# Antibody Fv substitutions against ADP-ribosylation/crystallin J1

Target, ADP-ribosylation/crystallin J1: MSSQPATTTLWRPTGPKELDLVRQSGWHAWPPRLPEQPIFYPVLNEDYAIRIARDWNVKHDGAGFVTRFEVESEFLSRYPVQQVGGRTILELWVPAEELDEFNAHIVGEIRLTHEFSHREAPVPEGEGPVAGEPAAGAPHT

Starting Fv, numbered sequentially along each chain: VH: EVQLVESGGGLIQPGGSLRLSCAASGFTLSSYIMSWVRQAPGKGLEWVSVIFTRGTTRYADSVKGRFTISRDNSKNTLYLQMSSLRAEDTAVYYCARGPNSDFAYWGQGTMVTVSS VL: DIQMTQSPFTLSASVGDRVTITCRASQSVFILLNWYQQKPGKAPKLLIYAIDNLASGVPSRFSGSESGTDFTLTISSLQPEDFATYYCQQLFSFPFTFGQGTKVEIK

Predicted complex (target, then binder):
Amino acid sequence: MSSQPATTTLWRPTGPKELDLVRQSGWHAWPPRLPEQPIFYPVLNEDYAIRIARDWNVKHDGAGFVTRFEVESEFLSRYPVQQVGGRTILELWVPAEELDEFNAHIVGEIRLTHEFSHREAPVPEGEGPVAGEPAAGAPHT
Amino acid sequence: EVQLVESGGGLIQPGGSLRLSCAASGFTLSSYIMSWVRQAPGKGLEWVSVIFTRGTTRYADSVKGRFTISRDNSKNTLYLQMSSLRAEDTAVYYCARGPNSDFAYWGQGTMVTVSS
Amino acid sequence: DIQMTQSPFTLSASVGDRVTITCRASQSVFILLNWYQQKPGKAPKLLIYAIDNLASGVPSRFSGSESGTDFTLTISSLQPEDFATYYCQQLFSFPFTFGQGTKVEIK
């Protein structure tokens, strides 16, 4: 039985459209970048991903999601992580040309860990914070 | 201490070639995304080129096909090979560590003058 | 290319003034928007990254915000060392375009 390689946990804040493509992949891969979106931007801090999903993705996509996934640590050694300004801002920059190889080093499944809509306030049983149906390509704000 | 020192600028005729160097110290250059940014006299900043840690390169349209970004890991040095130089390439050229960590470290620049 | 349009081009202000500089992107740039300060003869200095995060060593009088594709740099109380030119930059799509700059001058 071969040993399991060391892994590093990454997070990615995302919207409904990208999340659906991840689901369609069987929770194994991030979708190819569009020409106008040439960088895949995972983060190394869950609180940062939550802030982006709650604040930016809800505002601009109508809903926000946080995902969590594991990547082989040796592979990640070539994506430097720099802290600029704040202790919680830790990110990687993966250009579109490198994403297929990046996906091949994901270990296990990409997991949905948080979901937000409109506001992050606790939601009692009944109507949630989402004000409408999600649509492919999420409404422009 | 992170330092970036550009060199190789100077006066060149249109159509000429020039290689800029950026000597890095205080970090391993190949472990970081590196860029060239230029500024024509009295003008704003213009991003020129980037090299990612695994070797992917990208260029501004204004220099594509004429400029090549590269690095020599044994010398911890970034290069910009410029050819078919034009008057509009006249600028101070900065190397910078970025866009990773959002361009926090810059050299002081080297001046390239292309005189017609 | 994503065009970044800064306004005003030049701003005259006194020490202690609240200064606001605006940068409009021609399309969404996600959170990938930086602000830089540049003094004559010097390299640019990163002030703010990802819209509103202060770079290391930047005083808290600097702040950033966004509304849609409009981004704002604010200096809450201008200091003598803040007279400089300020640039925004988007990092969402190649080429990573800068705004034209805003020169903040002493009144």

All structures and binding outcomes here come from computation rather than experiment.

## Heavy-chain T53P and R97L

With heavy-chain T53P and R97L, the Fv is predicted to bind more tightly than the starting design and becomes the reference. In CDR-H2, proline keeps threonine's contact with target P80. In CDR-H3, leucine replaces an arginine with no steady target partner and meets target V84, as do heavy-chain Y32 and Y105, while light-chain Y49 loses it. Nonpolar cover for that valine may help, though neither substitution is tested alone.

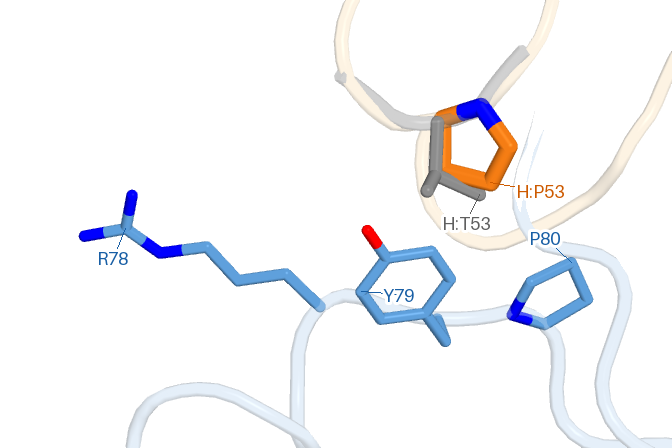
Heavy-chain T53P near target R78, Y79 and P80, with the old side chain gray, the new one orange and target residues blue. Dashes in these pictures mark polar contacts in a single prediction; a bond that most other predictions lack is treated as absent in the text.

## Heavy-chain R54H and light-chain L91E

This pair scores far below the reference. Heavy-chain R54 forms salt bridges with target E98 and E101, and light-chain L91 rests against target W93. The variant cannot be placed reliably, so a penalty for putting charge beside that tryptophan is only an inference.

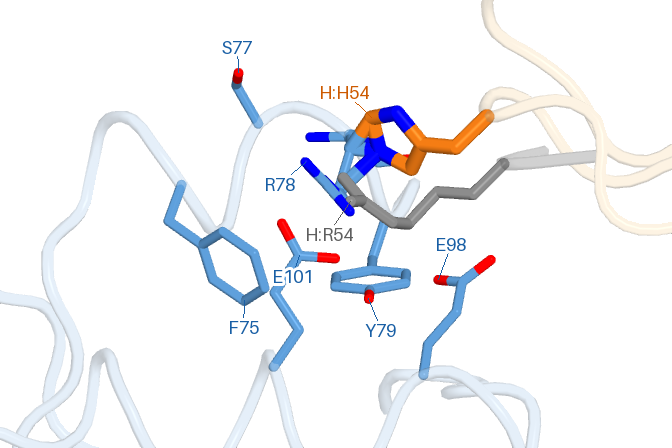
Heavy-chain R54H among target F75, R78, E98 and E101.

## Heavy-chain F52Y and S101I, light-chain S28A

Much weaker binding is predicted for these three substitutions. In the reference, heavy-chain F52 lies against target P95, while the two serines make little or no target contact. Added bulk may be the trouble, but the variant's position is too uncertain to tell.

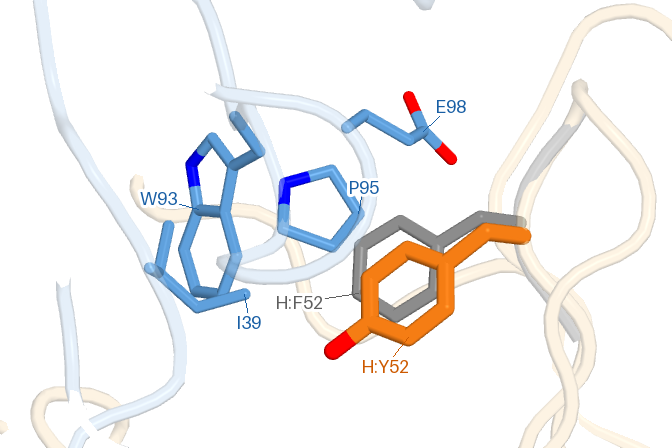
Heavy-chain F52Y, overlaid on the reference pose, near target W93 and P95.

## Heavy-chain I33M and light-chain L91V

The variant comes out far behind in the prediction. Both original residues, in CDR-H1 and CDR-L3, touch target W93. The replacements are also hydrophobic, suggesting that shape matters around this ring, although no dependable pose confirms it.

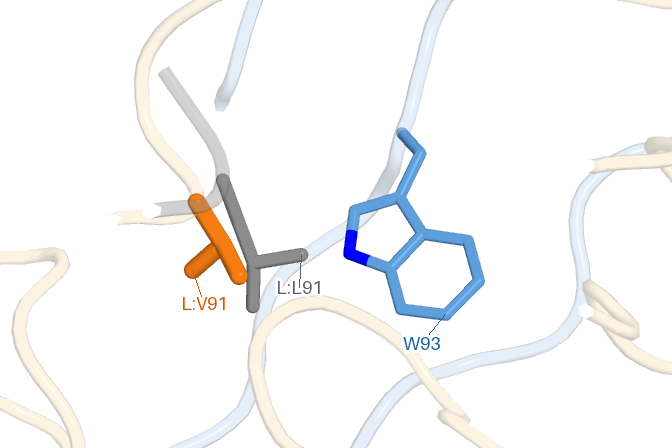
Light-chain L91V beside target W93.

## Heavy-chain S31R and light-chain F92L

These substitutions score about level with the reference and are not kept. The CDR-H1 arginine only brushes target S77 and P80. In CDR-L3, leucine trades phenylalanine's faint contacts with target P38 and Y41 for packing against Q37. Even with a new hydrogen bond from heavy-chain Y105 to target G85, no clear advantage emerges.

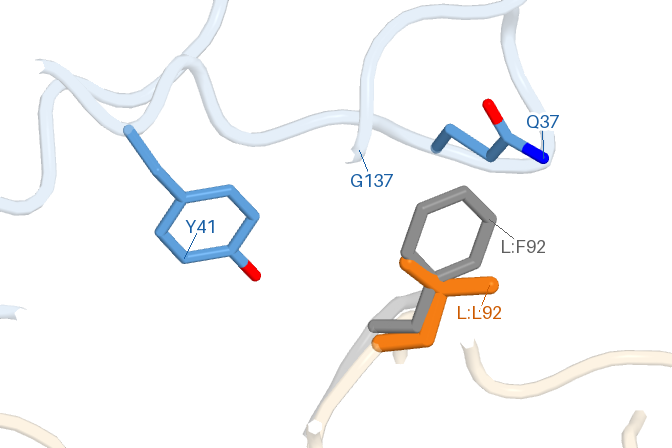
Light-chain F92L near target Q37 and Y41.

## Heavy-chain Y32V and I33A, light-chain S93F

The prediction puts this combination far behind, without a trustworthy pose. In the reference, heavy-chain Y32 and I33 cover target V84 and W93 respectively, and light-chain S93 hydrogen-bonds to the backbone of target E36. Shrinking the first two and removing the serine hydroxyl could undermine all three contacts.

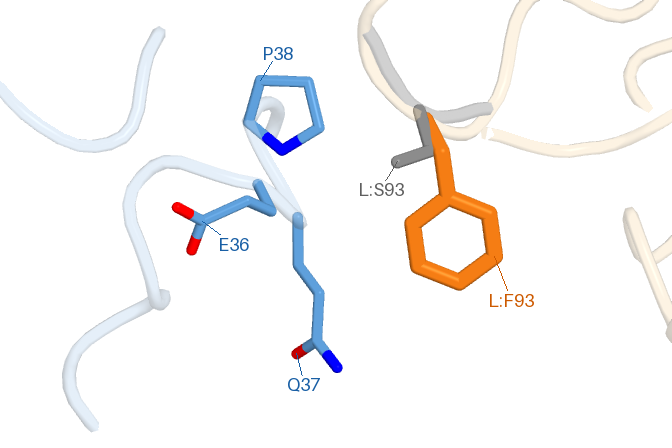
Light-chain S93F, overlaid on the reference pose, beside target E36, Q37 and P38.

## Heavy-chain I33S, light-chain S28R and I31T

This variant is predicted to bind far more weakly. Heavy-chain I33 contacts target W93 in the reference, and light-chain I31 contacts target W56, which light-chain S28 only grazes. Small polar residues probably cover tryptophans less well than isoleucines do, but the new contacts are unresolved.

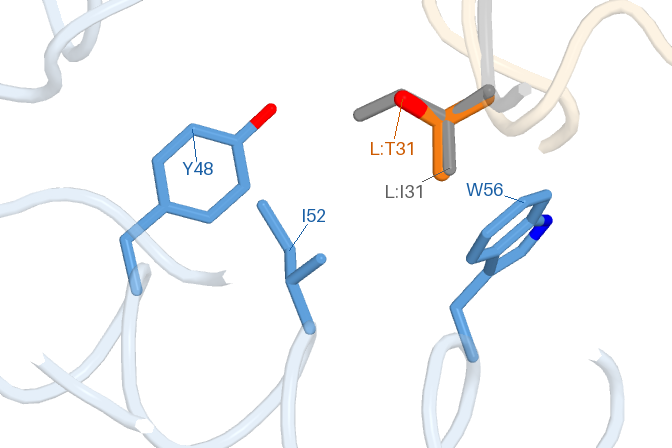
Light-chain I31T, overlaid on the reference pose, near target Y48, I52 and W56.

## Heavy-chain R54G, G98I and S101G

Together these come out ahead in the prediction, and all three enter the reference. The pose shifts, and heavy-chain position 54 gives up its salt bridges but also sheds a positive charge close to target R78.

Two CDR-H3 positions gain steady contacts: heavy-chain I98 meets target W93, and heavy-chain G101 makes a backbone-to-backbone hydrogen bond with target Q83. Heavy-chain P99 and N100 add hydrogen bonds along target V81 to Q83. This pairing of loops plausibly outweighs the losses, which include heavy-chain Y32 and Y105 leaving target V84.

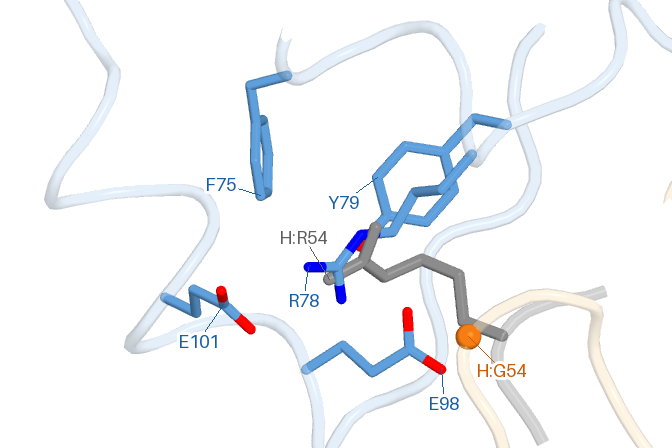
Heavy-chain R54G near target R78, E98 and E101.

## Light-chain F30G and A50G

The double glycine variant scores above the reference and replaces it. CDR-L1 loses phenylalanine's contacts with target W56 and P134 to G137, while position 50 in CDR-L2 still only grazes target V84. Elsewhere, heavy-chain F52 and light-chain L91 gain contact with target W93, and light-chain N53 hydrogen-bonds to the backbone of target G86. Less bulk may let the Fv settle more closely.

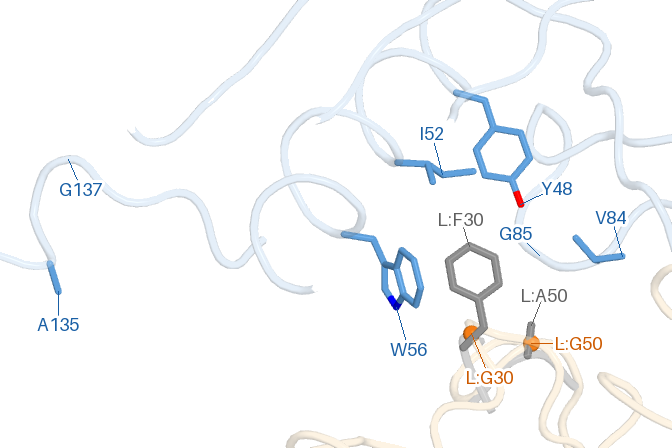
Light-chain F30G and A50G with target W56, V84 and G85.

## Heavy-chain T56M and light-chain G50M

Predicted binding is much weaker with the two methionines. Heavy-chain position 56 stays against target P95 and E97 but loses its hydrogen bond to E98. Light-chain M50 reaches target V84 and W93, yet the pose shifts and heavy-chain F52 and I98 leave that tryptophan. The added contact may displace better ones.

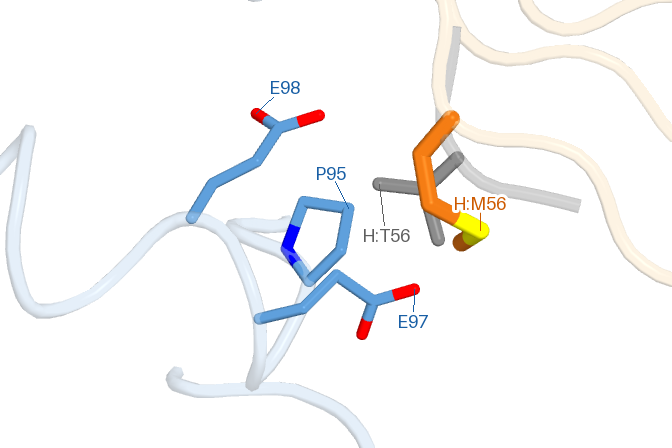
Heavy-chain T56M beside target P95, E97 and E98.

## Heavy-chain F52V and T56M

This CDR-H2 pair falls far behind in the prediction. Valine is probably too short to span target W93 and P95 as phenylalanine does, and methionine lacks threonine's hydroxyl for bonding to target E98. With no reliable pose, both explanations are tentative.

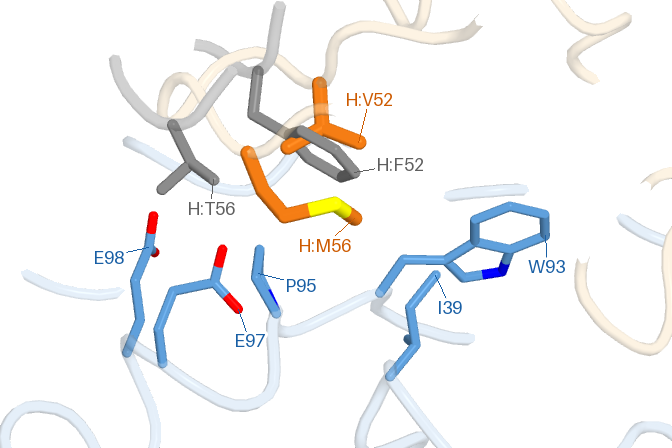
Heavy-chain F52V and T56M near target W93, P95 and E98.

## Heavy-chain N100D and light-chain I31M

The variant scores below the reference. Heavy-chain N100 hydrogen-bonds to the backbone of target V81 and Q83 and lies against Q82. Aspartate keeps only the Q83 bond, perhaps because its side chain cannot donate a hydrogen bond. Light-chain M31 retains target V84 and adds I89, apparently without compensating.

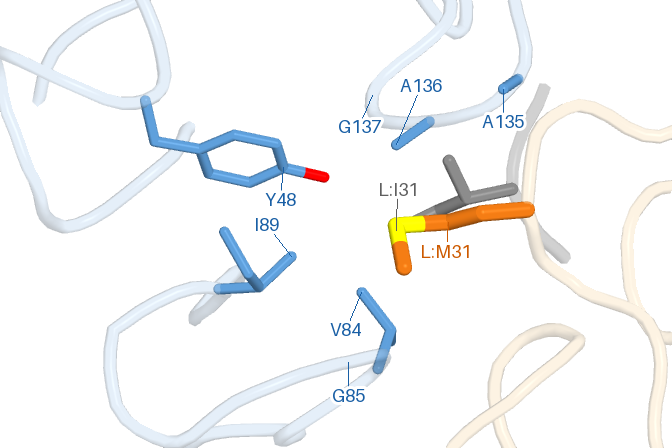
Light-chain I31M near target V84 and I89.

## Light-chain L32M and G50V

These substitutions give a variant expected to bind far more weakly. Light-chain L32 touches target Y41, V84 and W93, whereas methionine keeps only W93. The new valine presses on target V84, but light-chain Y49 and N53 lose target G85, and heavy-chain F52 loses target W93. Crowding at light-chain position 50 is again a possible cause.

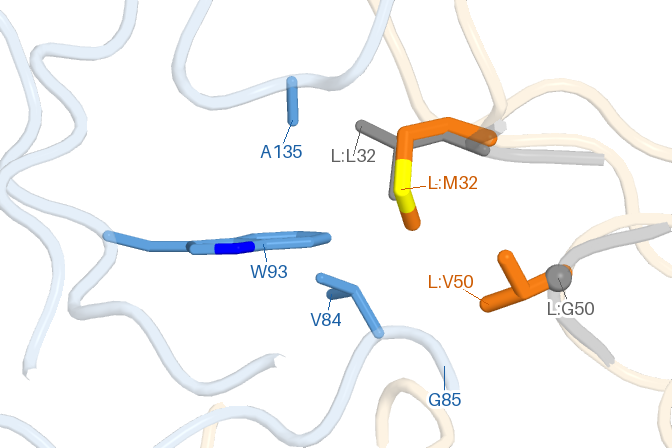
Light-chain L32M and G50V near target V84 and W93, with the reference overlaid on the new pose.

## Heavy-chain T56I, light-chain Y49E and N53T

This combination scores far below the reference. Isoleucine preserves packing but loses the hydrogen bond to target E98, and heavy-chain F52 leaves target W93. Light-chain T53 keeps asparagine's contacts, while light-chain E49, in the framework, adds contact with target V84 and a hydrogen bond to the backbone of target G85. Burying its charge may be costly, but the contacts do not fully explain so large a drop.

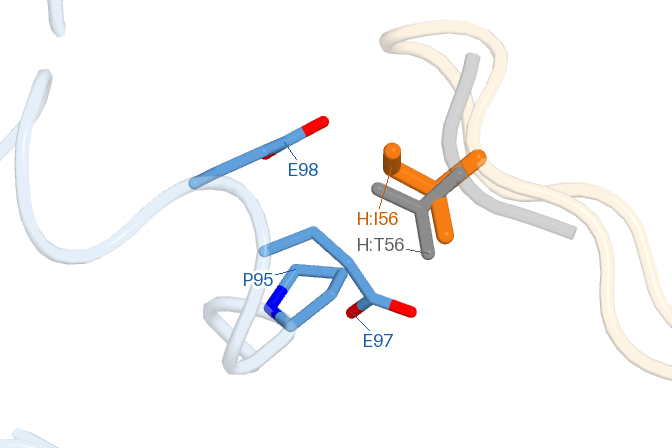
Heavy-chain T56I beside target P95, E97 and E98.

## The final design and what the target wants

The best design carries heavy-chain T53P, R54G, R97L, G98I and S101G with light-chain F30G and A50G. It is predicted to bind much more tightly than the start, through a confidently modelled interface.

Final Fv: VH: EVQLVESGGGLIQPGGSLRLSCAASGFTLSSYIMSWVRQAPGKGLEWVSVIFPGGTTRYADSVKGRFTISRDNSKNTLYLQMSSLRAEDTAVYYCALIPNGDFAYWGQGTMVTVSS VL: DIQMTQSPFTLSASVGDRVTITCRASQSVGILLNWYQQKPGKAPKLLIYGIDNLASGVPSRFSGSESGTDFTLTISSLQPEDFATYYCQQLFSFPFTFGQGTKVEIK

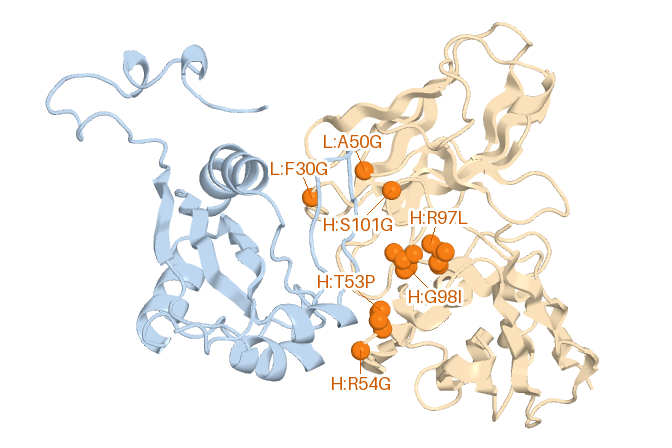
The final complex, with the target pale blue, the Fv pale orange and substituted side chains as orange spheres.

The predictions favor a close hydrophobic fit around target W93, supplied by heavy-chain I33, F52 and I98 and light-chain L32 and L91. Light-chain F92, F94 and F96 add aromatic cover over target P38, I39 and Y41.

Along the target loop from V81 to G86, they favor hydrogen bonds involving backbone, made by heavy-chain P99, N100 and G101 and light-chain N53, with glycines at light-chain positions 30 and 50 apparently leaving room. The acidic target residues E97 and E98 pair with the positive charge of heavy-chain R58 and the hydroxyl of heavy-chain T56.

The predictions disfavor variants that replace heavy-chain I33, F52 or T56, reshape light-chain L32 or L91, put a bulky residue at light-chain position 50, or make heavy-chain position 100 acidic. Because every variant combines substitutions, these single-position preferences remain inferences.